Mutating a minibinder against a Streptococcus suis PadR protein

The target was the transcription regulator PadR N-terminal domain-containing protein from Streptococcus suis.

Target sequence: MPKQRILPHIILGIMGASGQMVTGKQITDYVQRDLGEFWQVAHSQVYPELKRMTKEELITCHAVPGNEKEKQYAMTATGRQILDEWLSIPNEETPQQRDLFSIKMFFYP

Starting binder: DDIIRRILSPEEYREFEEMAKNAPNMSKKELIKYFLKFQKIAEEKGSDELYKAIMKTFIRFLQ

Here is the predicted structure of the unmutated complex.
């Protein structure tokens, strides 16, 4: 997984904070409302990223009962491991790592 | 805490101290807003030492 792709970690973090399956709409809402107060993350990138993460087997994609147009997603064990590793990376070594700490504050257990 | 008092202006330190007193009652979003404020101050001062001290302090607030 490329180091410059922060959105996959944010998506995994949202799933970890939820504790249940989440829809793409719930993820975009979280990105727009909670994270958008602090950082610019375009919600248009969420669905393309979910497609890639499903192909990479970091998440699984499921139909929403009673709504064929909506999908919901759950983390795999691999996705959980990636999230936990990301949250464990030291934050003070580079300016980019320092910026990541403020985002990680949303997702620390 | 000595680092933060040394580098912040008296006004900045009073705000920091008041925030720290209230930290147990703050939501995660409120804590993040204050962290970003003090991070900006550390960047404006060019102080890596202040940034690290602030980060360690906020880690404790989140635990």
């Amino acid at each position: 997984m490329p180091k410059q792709r922060i959105l996959p970690h944010i998506i995994l973090g949202i799933m970890g904070a939820s504790g249940q399956m989440v829809t793409g709409k719930q993820i975009t809402d979280y990105v727009q409302r909670d994270l958008g107060e602090f950082w610019q993350v375009a919600h248009s990138q969420v669905y393309p990223e979910l497609k890639r993460m499903t192909k990479e087997e970091l998440i699984t994609c499921h139909a929403v009962p009673g709504n064929e147009k909506e999908k919901q997603y759950a983390m795999t064990a691999t996705g959980r491991q990636i999230l936990d590793e990301w949250l464990s990376i030291p934050n003070e070594e580079t300016p980019q790592q320092r910026d990541l700490f403020s985002i990680k504050m949303f997702f620390y257990p | 805490d000595d680092i933060i008092r040394r580098i912040l202006s008296p006004e900045e330190y009073r705000e920091f101290e008041e925030m720290a007193k209230n930290a147990p009652n703050m939501s995660k979003k409120e804590l993040i807003k204050y962290f970003l404020k003090f991070q900006k101050i550390a960047e404006e001062k060019g102080s890596d030492e202040l940034y690290k001290a602030i980060m360690k302090t906020f880690i404790r607030f989140l635990q």

All structures and binding outcomes below were computed predictions, with no affinity measurements behind them.

(1) The first mutant was K29N+I32F+D48Y. Binder Lys29 had formed salt bridges with target Asp34 and Glu37, Ile32 had rested against target Phe38, Met105 and Phe106, and Asp48 had paired with target Arg98. The mutant was predicted to lose affinity, so the starting design remained the running best. No reliable binding position emerged. Lost charge pairs were a plausible cause, although the three mutations could not be judged separately.

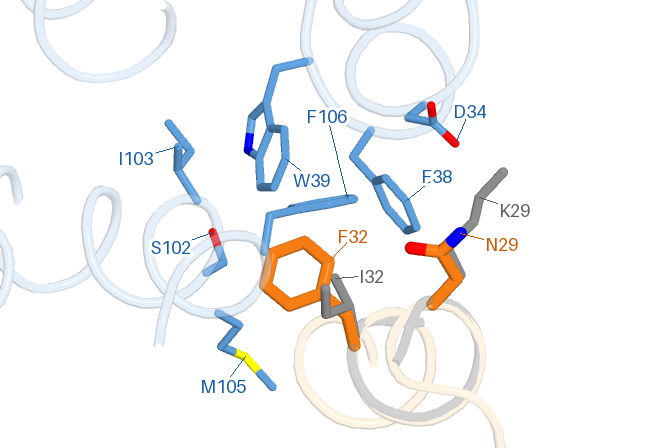
I32F and K29N are laid onto the earlier design's pose near target Asp34, Phe38, Met105 and Phe106, with old side chains gray, new ones orange and target residues blue. Dashes in these pictures mark polar contacts in a single prediction; only those that persist from model to model count as bonds in the text.

(2) F35Y added a hydroxyl to a ring in binder helix 3 that lay against target Phe101, Ser102 and Met105. It produced tighter predicted binding and became the running best. Tyr35 kept the same partners while contacts shifted elsewhere: binder Met55 reached target Arg98, and Leu62 reached target Phe101 and Tyr108, but Leu36 and Phe58 left target Ser102 and Met105, respectively. The gain may have reflected this repacking more than the hydroxyl itself.

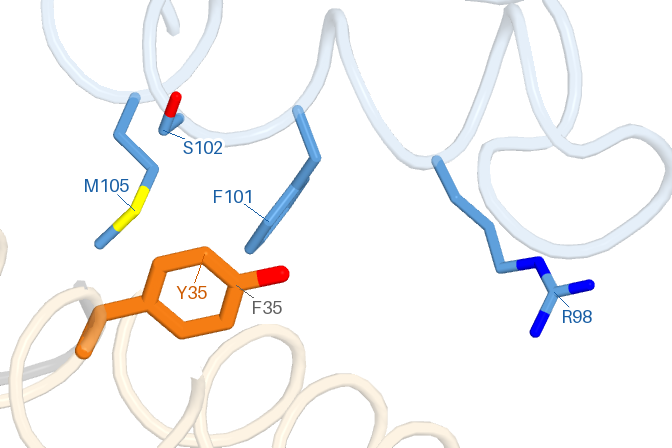
F35Y is shown with target Arg98, Phe101, Ser102 and Met105.

(3) M55Y replaced a methionine in binder helix 4 that touched target Asn91, Glu92, Arg98 and Phe101. It was computed to be unfavorable for binding and was set aside. The mutant could not be placed with confidence. Perhaps this version of the interface accommodated a flexible chain more easily than a rigid ring.

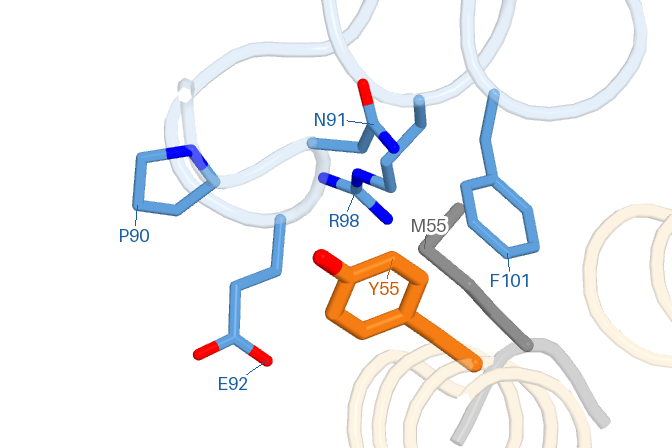
M55Y is shown with target Asn91, Glu92, Arg98 and Phe101.

(4) K29Y+Y35V+F58M altered the binder lysine paired with target Asp34 and Glu37, along with two rings that met target Phe101. It was expected to make the binder far looser than the running best. The new contacts were uncertain, but losing both charge attraction and aromatic surface offered a likely explanation.

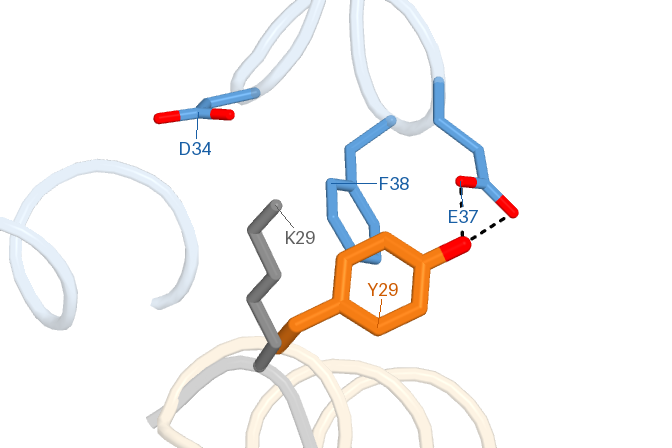
K29Y is shown with target Asp34, Glu37 and Phe38.

(5) L31W enlarged a residue in binder helix 3 that only grazed target Met105. Calculations indicated that it disfavored complex formation, and Leu31 stayed. With no dependable model of the complex, the contacts could not explain the loss.

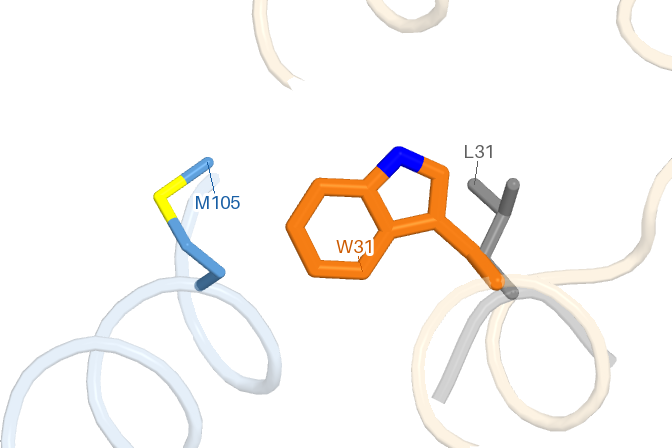
L31W is shown beside target Met105.

(6) K29L+L31M+F58I changed the binder's partner for target Asp34 and Glu37, its glancing contact with target Met105, and a ring against target Phe101. Modeling suggested that it greatly loosened binding relative to the running best. The bound arrangement was unresolved. Leucine cannot form salt bridges and isoleucine offers less surface than phenylalanine, so either may have contributed.

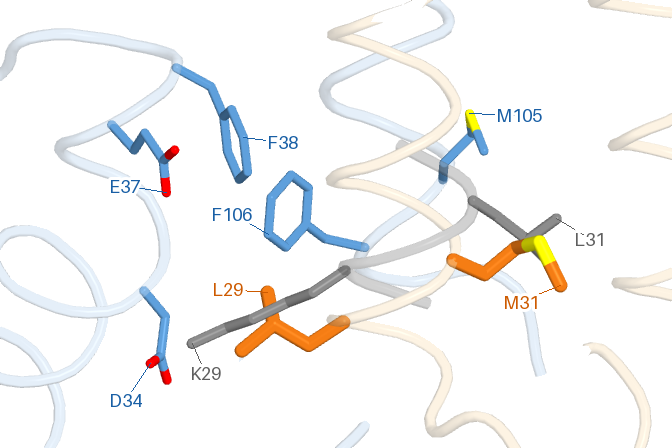
K29L and L31M are shown with target Asp34, Glu37, Phe38 and Met105.

(7) K28A shortened a lysine in binder helix 3 that hydrogen-bonded to the target backbone at Phe106 and Tyr108. The mutant was predicted to lose affinity, and Lys28 was retained. Its placement was doubtful, but a methyl side chain presumably could not replace the lysine's reach or hydrogen bonding.

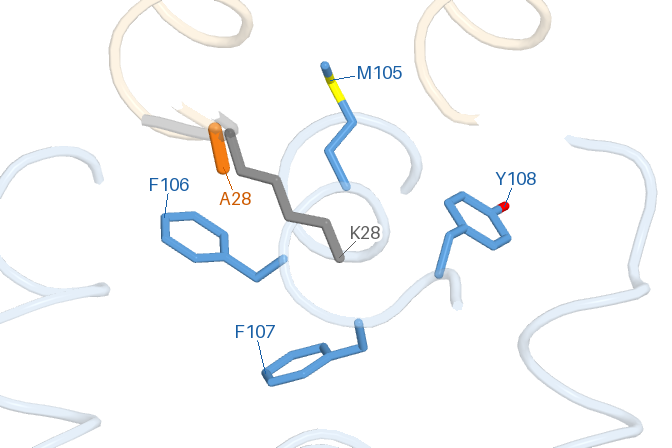
K28A is shown with target Met105, Phe106, Phe107 and Tyr108.

(8) D48N neutralized the aspartate in binder helix 4 that paired with target Arg98. Compared with the running best, it produced looser predicted binding. No trustworthy complex was obtained. Because asparagine is close to aspartate in size, the result suggested that the negative charge mattered.

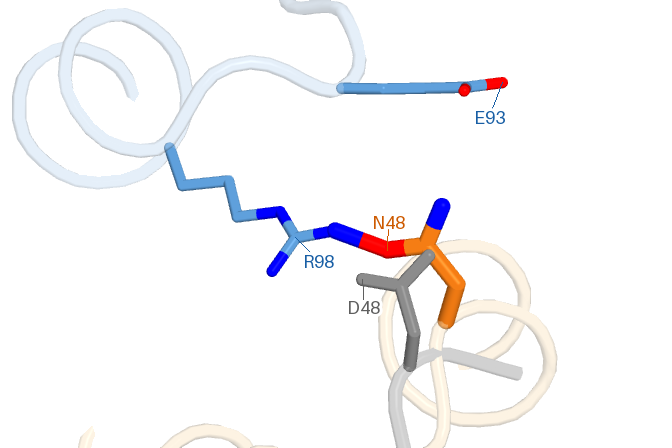
D48N is shown with target Glu93 and Arg98.

(9) K29E+L36A+F58S reversed the binder charge facing target Asp34 and Glu37 and trimmed side chains touching target Phe38 and Phe101. It was computed to be strongly unfavorable for binding and was discarded. New contacts could not be assigned. Repulsion between acidic groups and lost hydrophobic packing were both plausible causes.

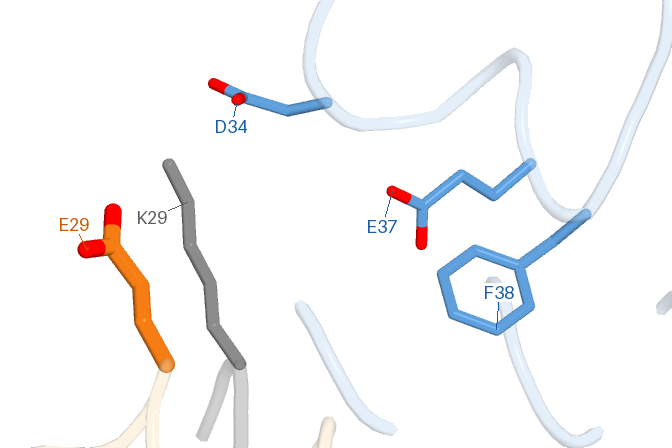
K29E is shown with target Asp34, Glu37 and Phe38.

(10) I32A+K33R+L36K changed three residues of binder helix 3 that touched target Phe38, with Ile32 also meeting target Met105 and Phe106. It was expected to make the binder tighter and became the running best, retaining F35Y. All three new residues still touched target Phe38, and Ala32 also kept target Phe106. Binder Arg33 formed a salt bridge with target Glu37, while Lys36 paired with target Asp99 and touched target Ser102. Binder Tyr35 gained a hydrogen bond to the backbone of target Arg98. Binder Lys29 lost its bridge to target Asp34 but reached target Phe106 and the backbone of target Arg33. Better matching of the target's acidic groups probably helped, though no single mutation could be credited.

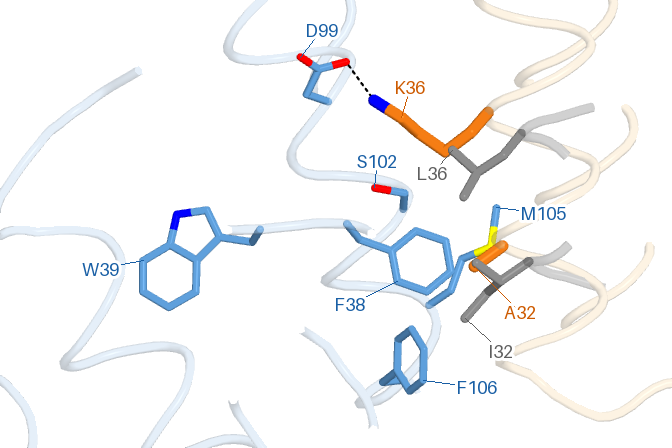
I32A and L36K are shown with target Phe38, Asp99, Ser102 and Phe106.

(11) Q39E placed an acid where a glutamine in binder helix 3 had hydrogen-bonded to target Asp99. Calculations indicated that it was roughly neutral toward complex formation, so the running best stood. Glu39 sat near the like charge of target Asp99, and binder Tyr35 lost its hydrogen bond. A new bond from binder Lys28 to the backbone of target Phe106 may have offset these costs.

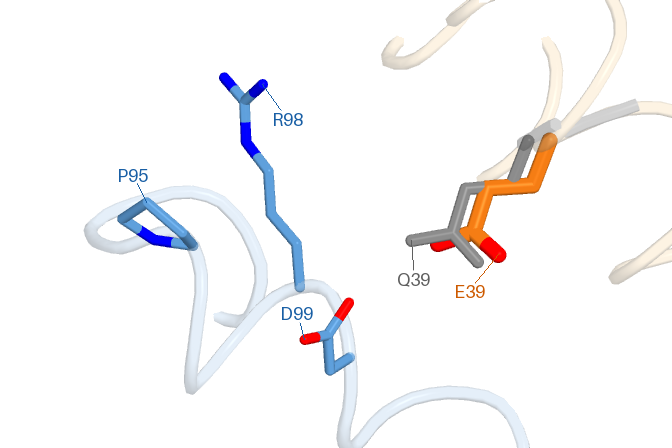
Q39E is shown with target Pro95, Arg98 and Asp99.

(12) Y35L removed the binder ring that contacted target Phe101, Ser102 and Met105 and bonded to the backbone of target Arg98. The modeled complex suggested that it loosened binding, and Tyr35 stayed. Leucine kept the packing partners but lacked the hydrogen bond, which implicated either the missing hydroxyl or the missing aromatic surface.

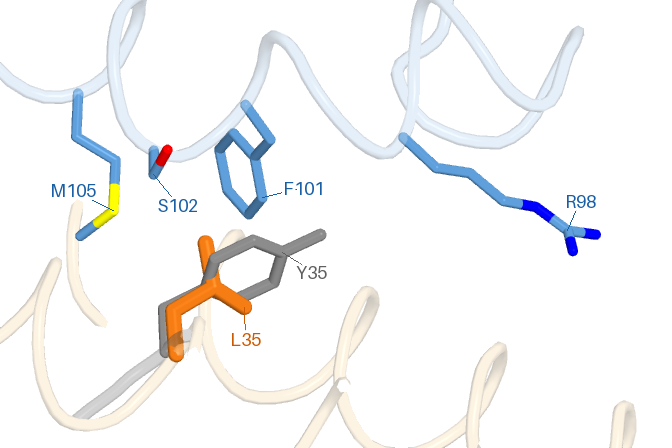
Y35L is shown with target Arg98, Phe101, Ser102 and Met105.

(13) Y35F kept that binder ring but removed the hydroxyl available to the backbone of target Arg98. The mutant was predicted to keep about the affinity of the running best and was not adopted. Phe35 touched target Phe101 and Met105 without the hydrogen bond. Together with Y35L, this suggested that the ring mattered more than the hydroxyl in this background.

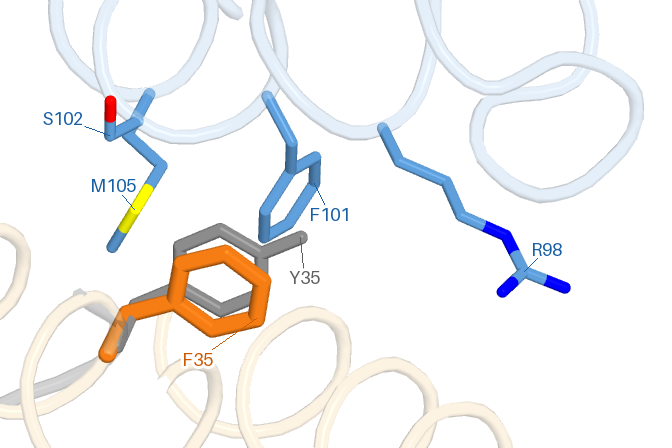
Y35F is shown with target Arg98, Phe101, Ser102 and Met105.

(14) R33H replaced the binder arginine that paired with target Glu37 and leaned on target Phe38. It produced looser predicted binding than the running best. His33 kept both partners, but the salt bridge became a hydrogen bond. A shorter, mostly uncharged side chain probably suited this acidic site less well.

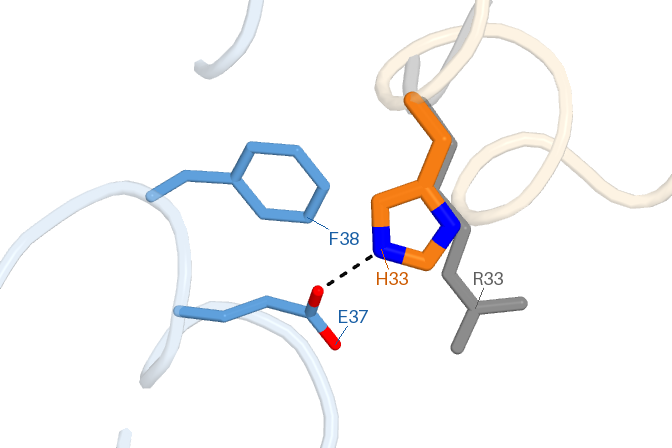
R33H is shown with target Glu37 and Phe38.

(15) Q39D exchanged the binder glutamine bonded to target Asp99 for a short acid. It was computed to be about neutral for binding, and Gln39 stayed. Asp39 lay near the negative charge of target Asp99, as Glu39 had. Tolerance of both acids suggested that the glutamine's hydrogen bond contributed little.

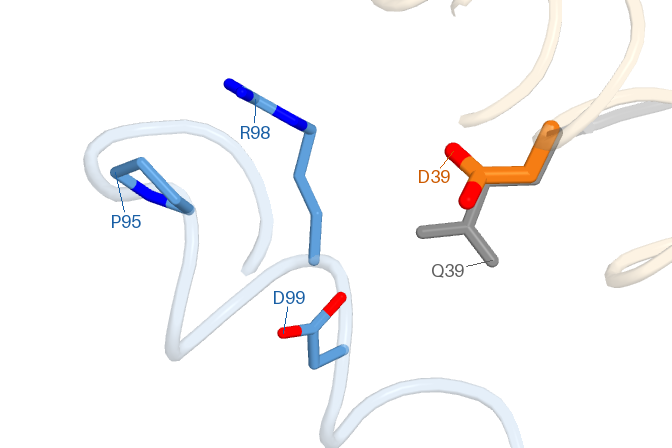
Q39D is shown with target Pro95, Arg98 and Asp99.

(16) R33F+Y35V+Q39Y replaced the binder's polar links to target Glu37, Arg98 and Asp99, respectively. It was expected to make the binder far looser and was dropped. Phe33 merely brushed target Phe38, Val35 kept its packing partners without the hydrogen bond, and Tyr39 lay against target Arg98 and Phe101. The earlier single mutants pointed to the lost charge at position 33 and lost ring at 35 as likely contributors.

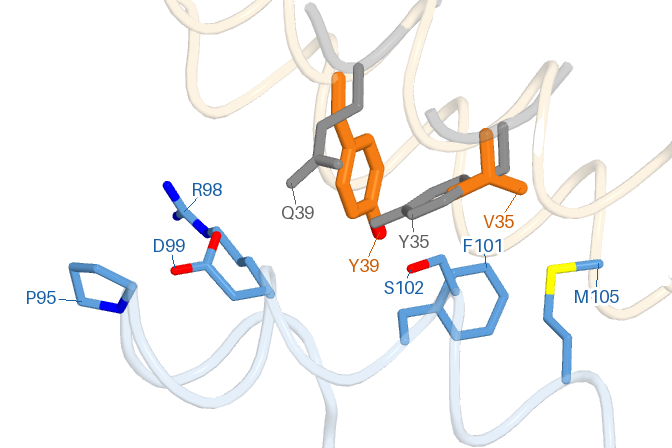
Y35V and Q39Y are shown with target Arg98, Asp99, Phe101 and Met105.

(17) M55Y was made again, now in a running best whose Met55 touched only target Phe101. Calculations indicated that it strongly favored complex formation, and it was kept. Tyr55 fitted against target Asn91, Glu92 and Phe101 and hydrogen-bonded to the Asn91 backbone. Binder Tyr51 also reached target Glu92, and binder Lys52 paired with target Glu93. The tyrosine seemed to secure helix 4 against this target loop. Since the same mutation had lowered predicted affinity in mutant 3, its benefit apparently depended on I32A+K33R+L36K.

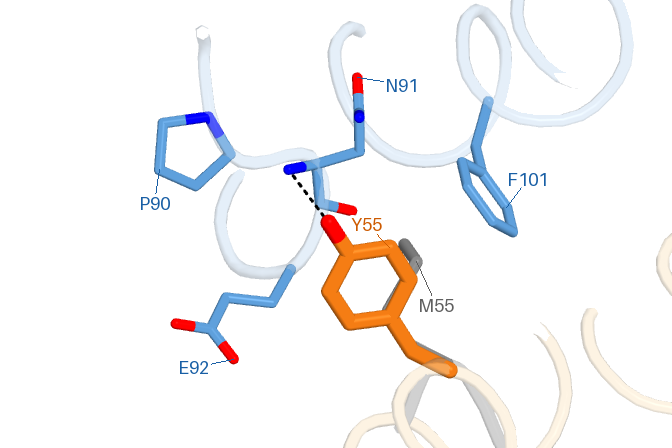
M55Y is shown with target Pro90, Asn91, Glu92 and Phe101.

The best design overall was mutant 17, carrying I32A+K33R+F35Y+L36K+M55Y. It was predicted to bind far better than the starting design, with a confidently modeled interface.

Final binder: DDIIRRILSPEEYREFEEMAKNAPNMSKKELARYYKKFQKIAEEKGSDELYKAIYKTFIRFLQ

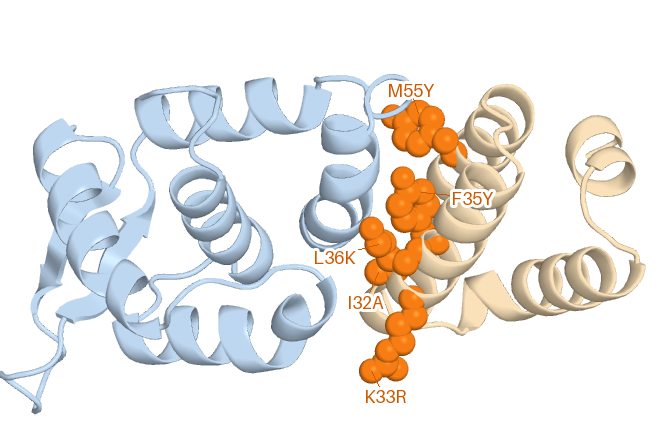
The whole final complex is shown with the target pale blue, the binder pale orange and the side chains that differ from the start as orange spheres.

Overall, the predictions favored a binder that covered target Phe38, Phe101, Met105 and Phe106 while matching the nearby charges. On binder helix 3, this meant long positive side chains at 29, 33 and 36 facing target Glu37 and Asp99, a lysine at 28 reaching the target backbone, and an aromatic ring at 35. Alanine sufficed at 32 alongside Arg33 and Lys36, and position 39 tolerated acids. On helix 4, they favored an acid at 48 for target Arg98 and, once helix 3 had been remodeled, tyrosine at 55, with Phe58, Ile59 and Leu62 supplying hydrophobic contact. They disfavored removing the charge at binder positions 28, 33 or 48, an aliphatic residue at 35, tryptophan at 31, and combinations that replaced both Lys29 and Phe58.